A tryptophan on a helix of thioredoxin from Hyphomicrobium is the most distinctive residue of this site, which also offers a small nonpolar patch and several acidic side chains. The binder is a nanobody. Structures and outcomes alike come from computation, with nothing measured at the bench.

Target sequence: MLALASNAQAAELIMVRQTGCSWCALWDREIGPIYPVSDEGRFAPLRHIDLRAPLPSFITKPVTVTPTFILVEDDREIGRITGYPGETFFWGMLSEIFELSSFGQNKPS

Starting nanobody: QVQLVESGGGLVQAGGSLRLSCAASGSIFGTKYMGWYRQAPGKQRELVAAILSDGPTAYADSVKGRFTISRDNAKNTVYLQMNSLKPGDTAVYYCNLKRLRRSVYYDYWGQGTQVTVSS

Folding the sequences together gives this model.
Amino acid sequence: MLALASNAQAAELIMVRQTGCSWCALWDREIGPIYPVSDEGRFAPLRHIDLRAPLPSFITKPVTVTPTFILVEDDREIGRITGYPGETFFWGMLSEIFELSSFGQNKPS
Amino acid sequence: QVQLVESGGGLVQAGGSLRLSCAASGSIFGTKYMGWYRQAPGKQRELVAAILSDGPTAYADSVKGRFTISRDNAKNTVYLQMNSLKPGDTAVYYCNLKRLRRSVYYDYWGQGTQVTVSS
């Protein structure tokens, strides 16, 4: 009868990717092992979506580049990173979009 | 304004062990993590291990169970204990420190230390 709502939390980081994407593979090697244990990854677990698969309907901007990372919270797109700009720039860009979510309100500086 | 000094590399036979050290100095407040990367000739640099400021660790699949990262906060030093070394572990190992300050990530790298594993 009653569905468990504990996983209706709100934030995910969607990584739109495709087979043969060399920049996706580089991200997997450089960021992939760290992300799930980081503050960001605990707040917004990673979800893979293939480029050819439909995005959630509330995401209205198309994706044409892989990888593309979309931070979603409460069925709303918070921000995105198009492409993988390398490790240092990625973390900086990620921090910027996370600050726009409830992550920024709850994170100690 | 952050300096990273690696040590502990060298030549070792397969199956042997090495311990790398990386001492950080300078303006290190706001460190998010420190870690080790490696680069073999003709290959892209890859993450080996990282330790986050709040304690969690991460490892590349190829080194899990063989390598251990640890930190001495009093000395601002991270260590990489490398056991059961294989020829495929031969690479230059780089220490890396990432800082977050005022929402900006800063990225610092050591000069690298050579690890050579002979068969």

Numbering is sequential along each chain and follows no antibody scheme. At the start, binder Tyr33, Lys98 and Tyr105 surround that tryptophan, target Trp91. Binder Leu47, Ala50, Leu52 and Ala58 cover the patch formed by target Pro33, Ile34 and Val37. Each trial modifies the best design so far, called the parent sequence.

## Trial 1: K32W and L100Q

Binder Lys32, in a salt bridge with target Asp39, becomes tryptophan, and binder Leu100, which grazes target Ser95, becomes glutamine. Swapped into the parent sequence, the pair is predicted to impair binding and is not kept. The variant cannot be placed reliably on the target. Losing a positive charge beside an acidic surface is a plausible cause, but either replacement could be responsible.

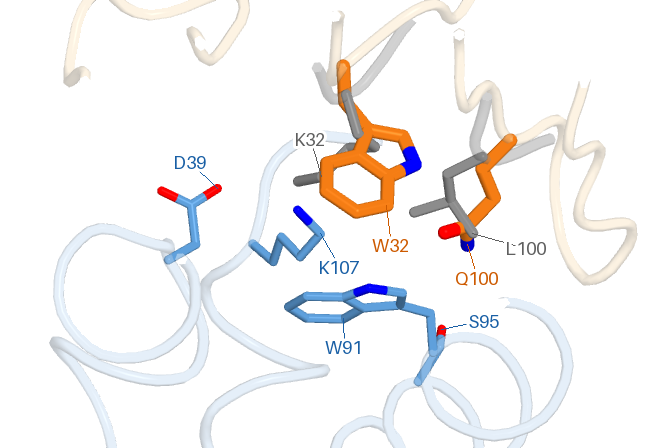
K32W and L100Q are laid onto the parent's pose, with old side chains gray, new ones orange, and target Asp39, Trp91, Ser95 and Lys107 blue. Dashes in these pictures mark polar contacts in a single prediction; the text counts only contacts that most of the models share.

## Trial 2: Y33L

Binder Tyr33 rests against target Ile34 and Trp91 and hydrogen-bonds to target Glu87 and Trp91. The likely effect of Y33L is that binding gets stronger, and the variant becomes the parent sequence. Leu33 retains only the Ile34 contact, so the contacts alone do not explain the gain. A smaller nonpolar side chain may let the surfaces settle together more comfortably.

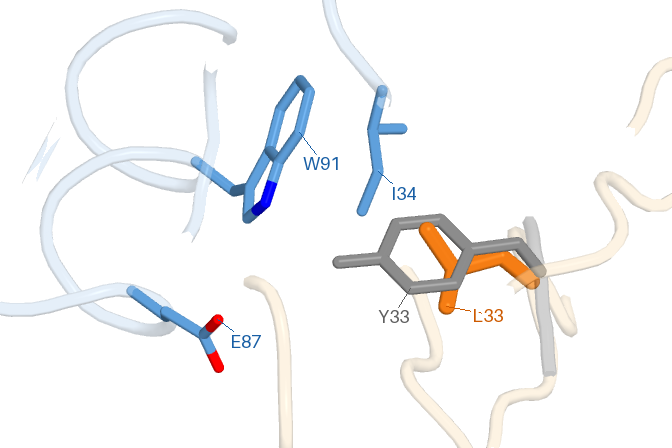
Y33L is shown with target Ile34, Glu87 and Trp91.

## Trial 3: P56M and T57S

In the binder's CDR2, Pro56 lies against target Val37, which Thr57 only brushes. Carrying P56M and T57S, the modelled complex appears far less stable than the parent's, and both are dropped. No dependable binding geometry emerges. Proline restricts the backbone and the branched threonine favors an extended chain, so replacing both may loosen the loop.

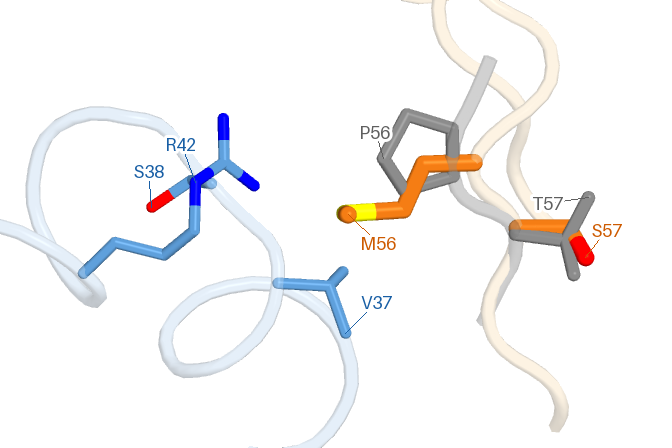
P56M and T57S are laid onto the parent's pose beside target Val37, Ser38 and Arg42.

## Trial 4: Y105L

Binder Tyr105, in CDR3, hydrogen-bonds to target Glu40 and leans on target Trp91. As a result of Y105L, much predicted affinity is lost, and the parent sequence stands. The variant's position on the target is uncertain. Leucine lacks both the hydroxyl and the aromatic ring, which may matter in this sequence context.

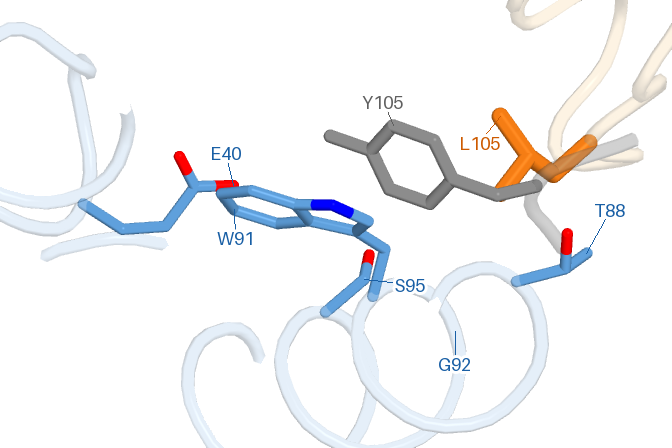
Y105L is overlaid on the parent's pose with target Glu40, Thr88, Trp91, Gly92 and Ser95.

## Trial 5: L52I and T57Y

Binder Leu52 covers target Val37 and Ser38, while binder Thr57 just reaches Val37. Together, L52I and T57Y push predicted binding sharply downward, and neither is kept. The new contacts cannot be established. Isoleucine branches closer to the backbone than leucine and may fit the patch poorly, or the bulky tyrosine may crowd it.

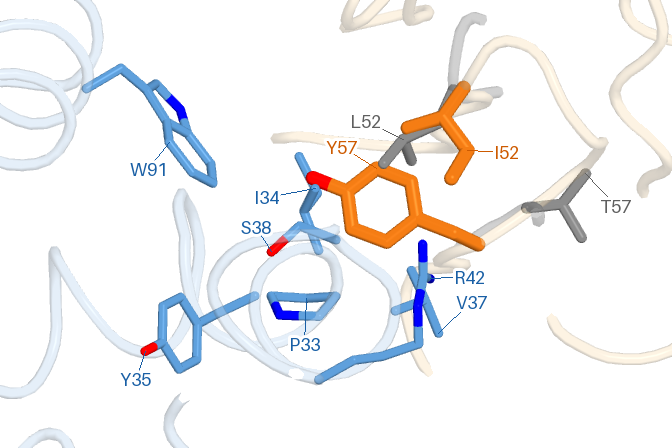
L52I and T57Y are laid onto the parent's pose near target residues including Ile34, Val37 and Ser38.

## Trial 6: F29L and Y105L

Binder Phe29, in CDR1, has no consistent target contact, while binder Tyr105 meets target Glu40 and Trp91. Swapped into the parent sequence, F29L and Y105L boost predicted binding, and both are carried forward.

Leu105 sits against target Thr88 and Trp91. Binder Lys32 and Leu33 also gain contact with Trp91, and binder Leu100 closes onto target Ser95, while binder Asp107 eases off Thr88 but keeps its hydrogen bond. Since Y105L alone fares badly, F29L makes the difference here. Leu29 has no lasting target contact either, so it probably acts indirectly, perhaps by reshaping CDR1.

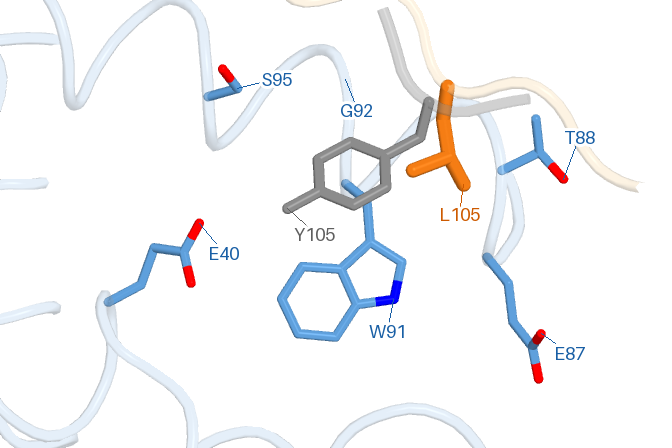
Y105L is shown with target Glu40, Glu87, Thr88, Trp91, Gly92 and Ser95.

## Trial 7: T57S and L100I

Binder Thr57 skims target Val37, and binder Leu100 rests on target Ser95. The likely effect of T57S with L100I is that binding gets weaker, so the parent sequence stays. Both contacts persist, and binder Asp107 presses on target Thr88 again. The contacts do not readily explain the decline, though altered side-chain branching could affect either loop.

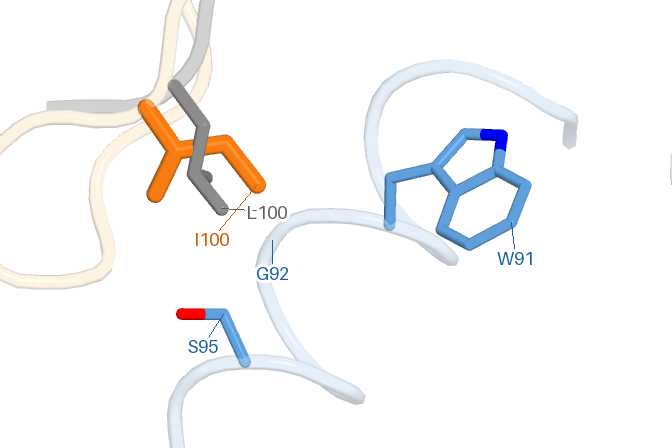
L100I is shown with target Trp91, Gly92 and Ser95.

## Trial 8: Y59K

Binder Tyr59, in CDR2, makes only glancing contact with target Pro33. Carrying Y59K, the modelled complex appears about as stable as the parent's, and the replacement is not adopted. Lys59 is equally marginal, and binder Leu33 loses its contact with target Trp91. Position 59 probably lies far enough toward the rim to accept a charge.

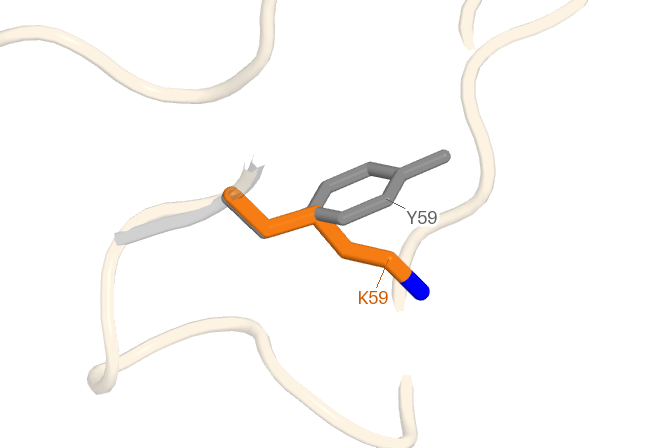
Y59K is shown with no target residue close enough to draw.

## Trial 9: Y59F and L100N

Binder Tyr59 brushes target Pro33, and binder Leu100 lies against target Ser95. As a result of Y59F and L100N, a great deal of predicted affinity is lost, and both are discarded. Phe59 remains peripheral, but Asn100 scarcely reaches Ser95. Binder Ser103 loses its hydrogen bond to that serine, while binder Asp107 settles against target Thr88. The shorter, polar asparagine is the likelier cause, although it is not tested alone.

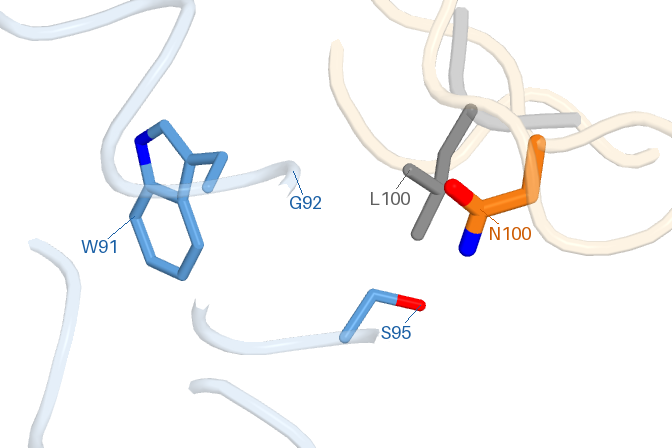
L100N is shown with target Trp91, Gly92 and Ser95.

## Trial 10: L105H

Binder Leu105 spans target Thr88 and Trp91. Basically, L105H pushes predicted binding steeply downward, and leucine stays. His105 keeps Trp91 but gives up Thr88, against which binder Asp107 now rests. Binder Leu100 loses contact with target Ser95, and binder Ser103 with target Glu96. A flat, polar ring seems to suit this space poorly, with effects that spread along CDR3.

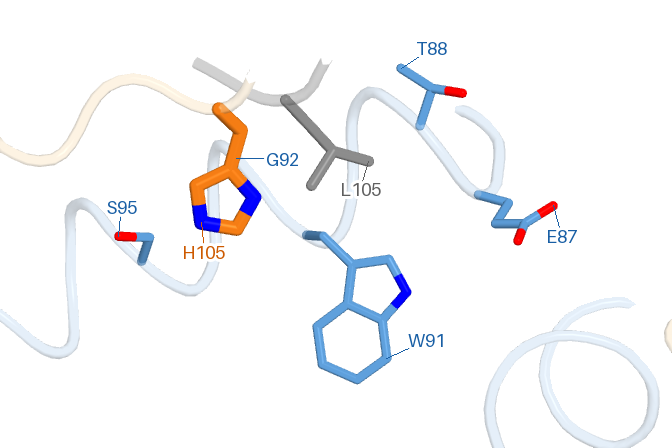
L105H is shown with target Glu87, Thr88, Trp91, Gly92 and Ser95.

## Trial 11: K32Q

Binder Lys32 now forms a salt bridge with target Glu40 and lies along target Trp91. Swapped into the parent sequence, K32Q severely impairs predicted binding and is rejected. No trustworthy arrangement of the complex results. Lysine probably suits this spot because it offers both a hydrocarbon stem for the ring and a charged tip for the carboxylate, whereas glutamine is shorter and neutral.

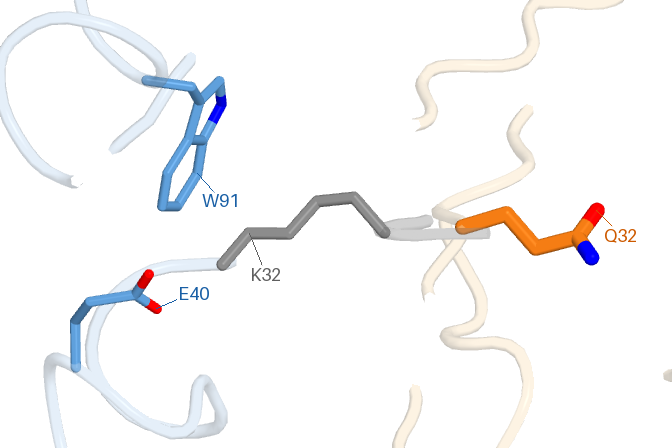
K32Q is laid onto the parent's pose beside target Glu40 and Trp91.

## Trial 12: A50F

Binder Ala50, in CDR2, sits against target Ile34. The likely effect of A50F is that binding gets much weaker, so alanine is retained. The variant has no well-defined placement. Where a methyl group already reaches the target, a phenyl ring probably holds the surfaces apart despite its nonpolar character.

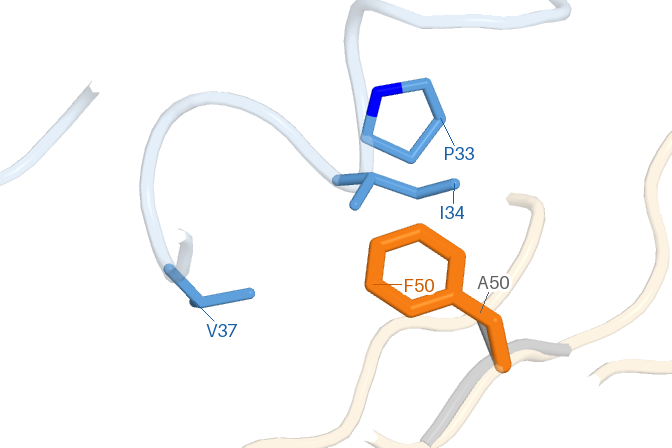
A50F is overlaid on the parent's pose with target Pro33, Ile34 and Val37.

## Trial 13: P56S and L100T

Binder Pro56 contacts target Val37, and binder Leu100 contacts target Ser95. Carrying P56S and L100T, the modelled complex appears far less stable than the parent's, and neither is kept. Ser56 trades Val37 for a hydrogen bond to target Arg42, and Thr100 hardly meets Ser95. Binder Leu33 parts from target Trp91, binder Ser103 loses its hydrogen bond to Ser95, and binder Asp107 leans on target Thr88. The new polar bond apparently cannot offset the looser fit, though the two replacements cannot be separated.

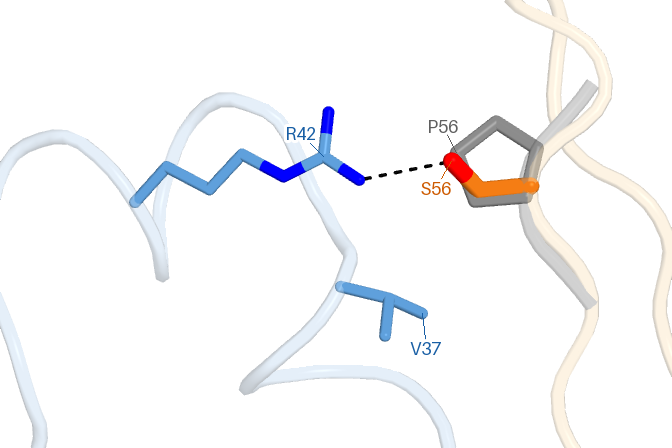
P56S is shown with target Val37 and Arg42.

## Trial 14: K32Y and P56G

Binder Lys32 engages target Glu40 and Trp91, while binder Pro56 rests on target Val37. As a result of K32Y and P56G, predicted affinity falls heavily, and the parent sequence stands. The structure is too uncertain to assign contacts. Tyrosine cannot form the salt bridge, and glycine removes a side chain while freeing the backbone, so either could account for the loss.

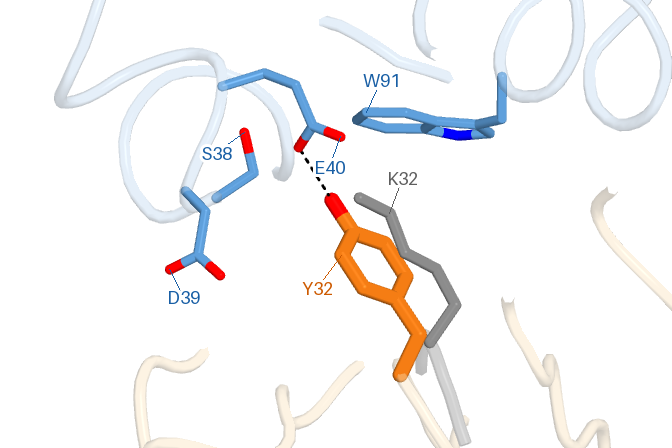
K32Y is shown with target Ser38, Asp39, Glu40 and Trp91.

## Trial 15: L33I and D107Y

Binder Leu33 bridges target Ile34 and Trp91, and binder Asp107 hydrogen-bonds to target Thr88. Together, L33I and D107Y push predicted binding downward and are set aside. Ile33 holds Trp91 but loses Ile34, while Tyr107 lies against Thr88 and hydrogen-bonds to its backbone. The cost may come from the broken bridge between target helices or from the added bulk at position 107.

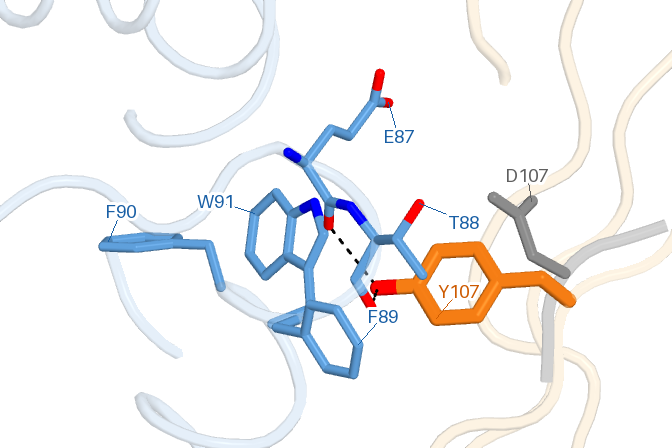
D107Y is shown with target Glu87, Thr88, Phe89, Phe90 and Trp91.

## Trial 16: L52T

Binder Leu52 now covers target Ile34, Val37 and Ser38. Swapped into the parent sequence, L52T greatly impairs predicted binding, and leucine remains. Thr52 reaches only Val37. The shorter, more polar side chain probably leaves too much of the nonpolar patch uncovered.

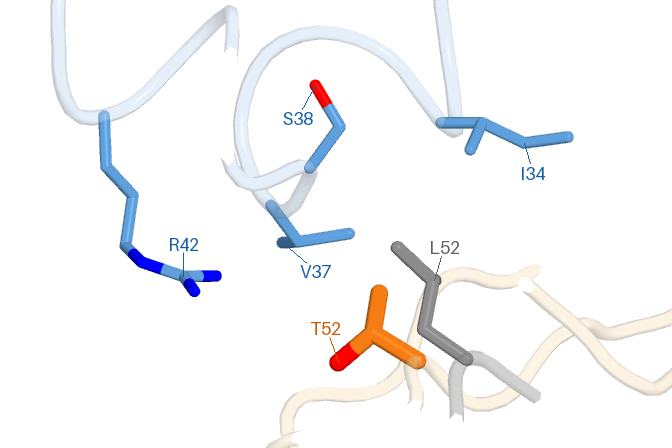
L52T is shown with target Ile34, Val37, Ser38 and Arg42.

## Trial 17: D54E

Binder Asp54, in CDR2, forms a salt bridge with target Arg42 while lying near the like-charged target Asp39. The likely effect of D54E is that binding gets weaker, and it is not kept. Glu54 loses the bridge but stays near Asp39, and binder Leu33 slips off target Trp91. The extra methylene appears to misplace the charge, preserving the repulsion without the attraction.

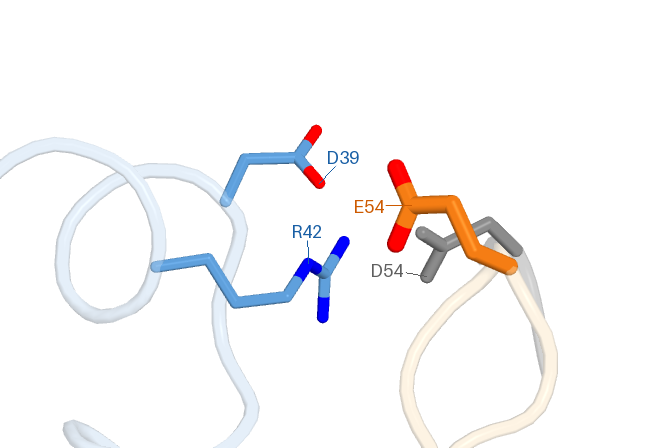
D54E is shown with target Asp39 and Arg42.

## The resulting design

The best design comes from trial 6 and carries F29L, Y33L and Y105L. It is predicted to bind far better than the starting nanobody, and its interface is modelled with confidence.

Final sequence: QVQLVESGGGLVQAGGSLRLSCAASGSILGTKLMGWYRQAPGKQRELVAAILSDGPTAYADSVKGRFTISRDNAKNTVYLQMNSLKPGDTAVYYCNLKRLRRSVLYDYWGQGTQVTVSS

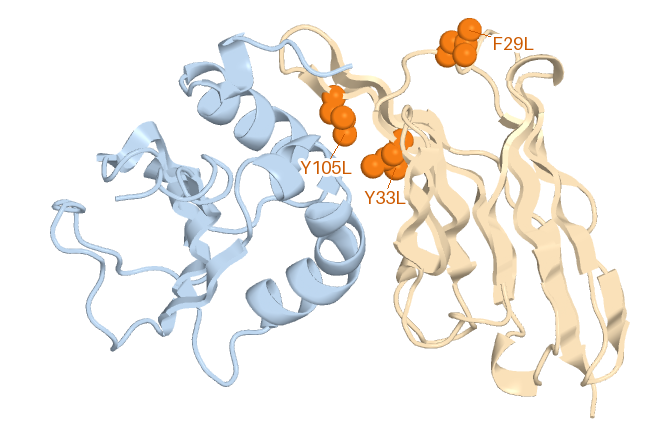
The final complex is shown with the target pale blue, the binder pale orange, and side chains that differ from the start as orange spheres.

## What this target wants

The predictions favor surrounding target Trp91 with the aliphatic side chains of binder Leu33 and Leu105 and the stems of binder Lys32 and Lys98. Leucine at 105 is favored only alongside Leu29, so the two belong together. Among charges, the favored design pairs binder Lys32 with target Glu40, binder Lys98 with target Glu87, and the short binder Asp54 with target Arg42.

Over target Pro33, Ile34 and Val37, the predictions favor a close nonpolar fit from the binder: a small residue at 50, leucine at 52 and probably proline at 56. Near target Ser95 they favor binder Leu100, though positions 56 and 100 are changed only in pairs. Binder Tyr37, Leu47, Ala58, Lys98 and Ser103 all contact the target but are never varied, so their importance is untested. Position 59 appears tolerant.

The predictions argue against removing the charge at binder position 32, adding bulk at 50, lengthening 54, or putting polar side chains at 52, 105 and probably 100. Even replacements that look conservative deserve caution here, since side-chain length and shape appear to count alongside chemistry.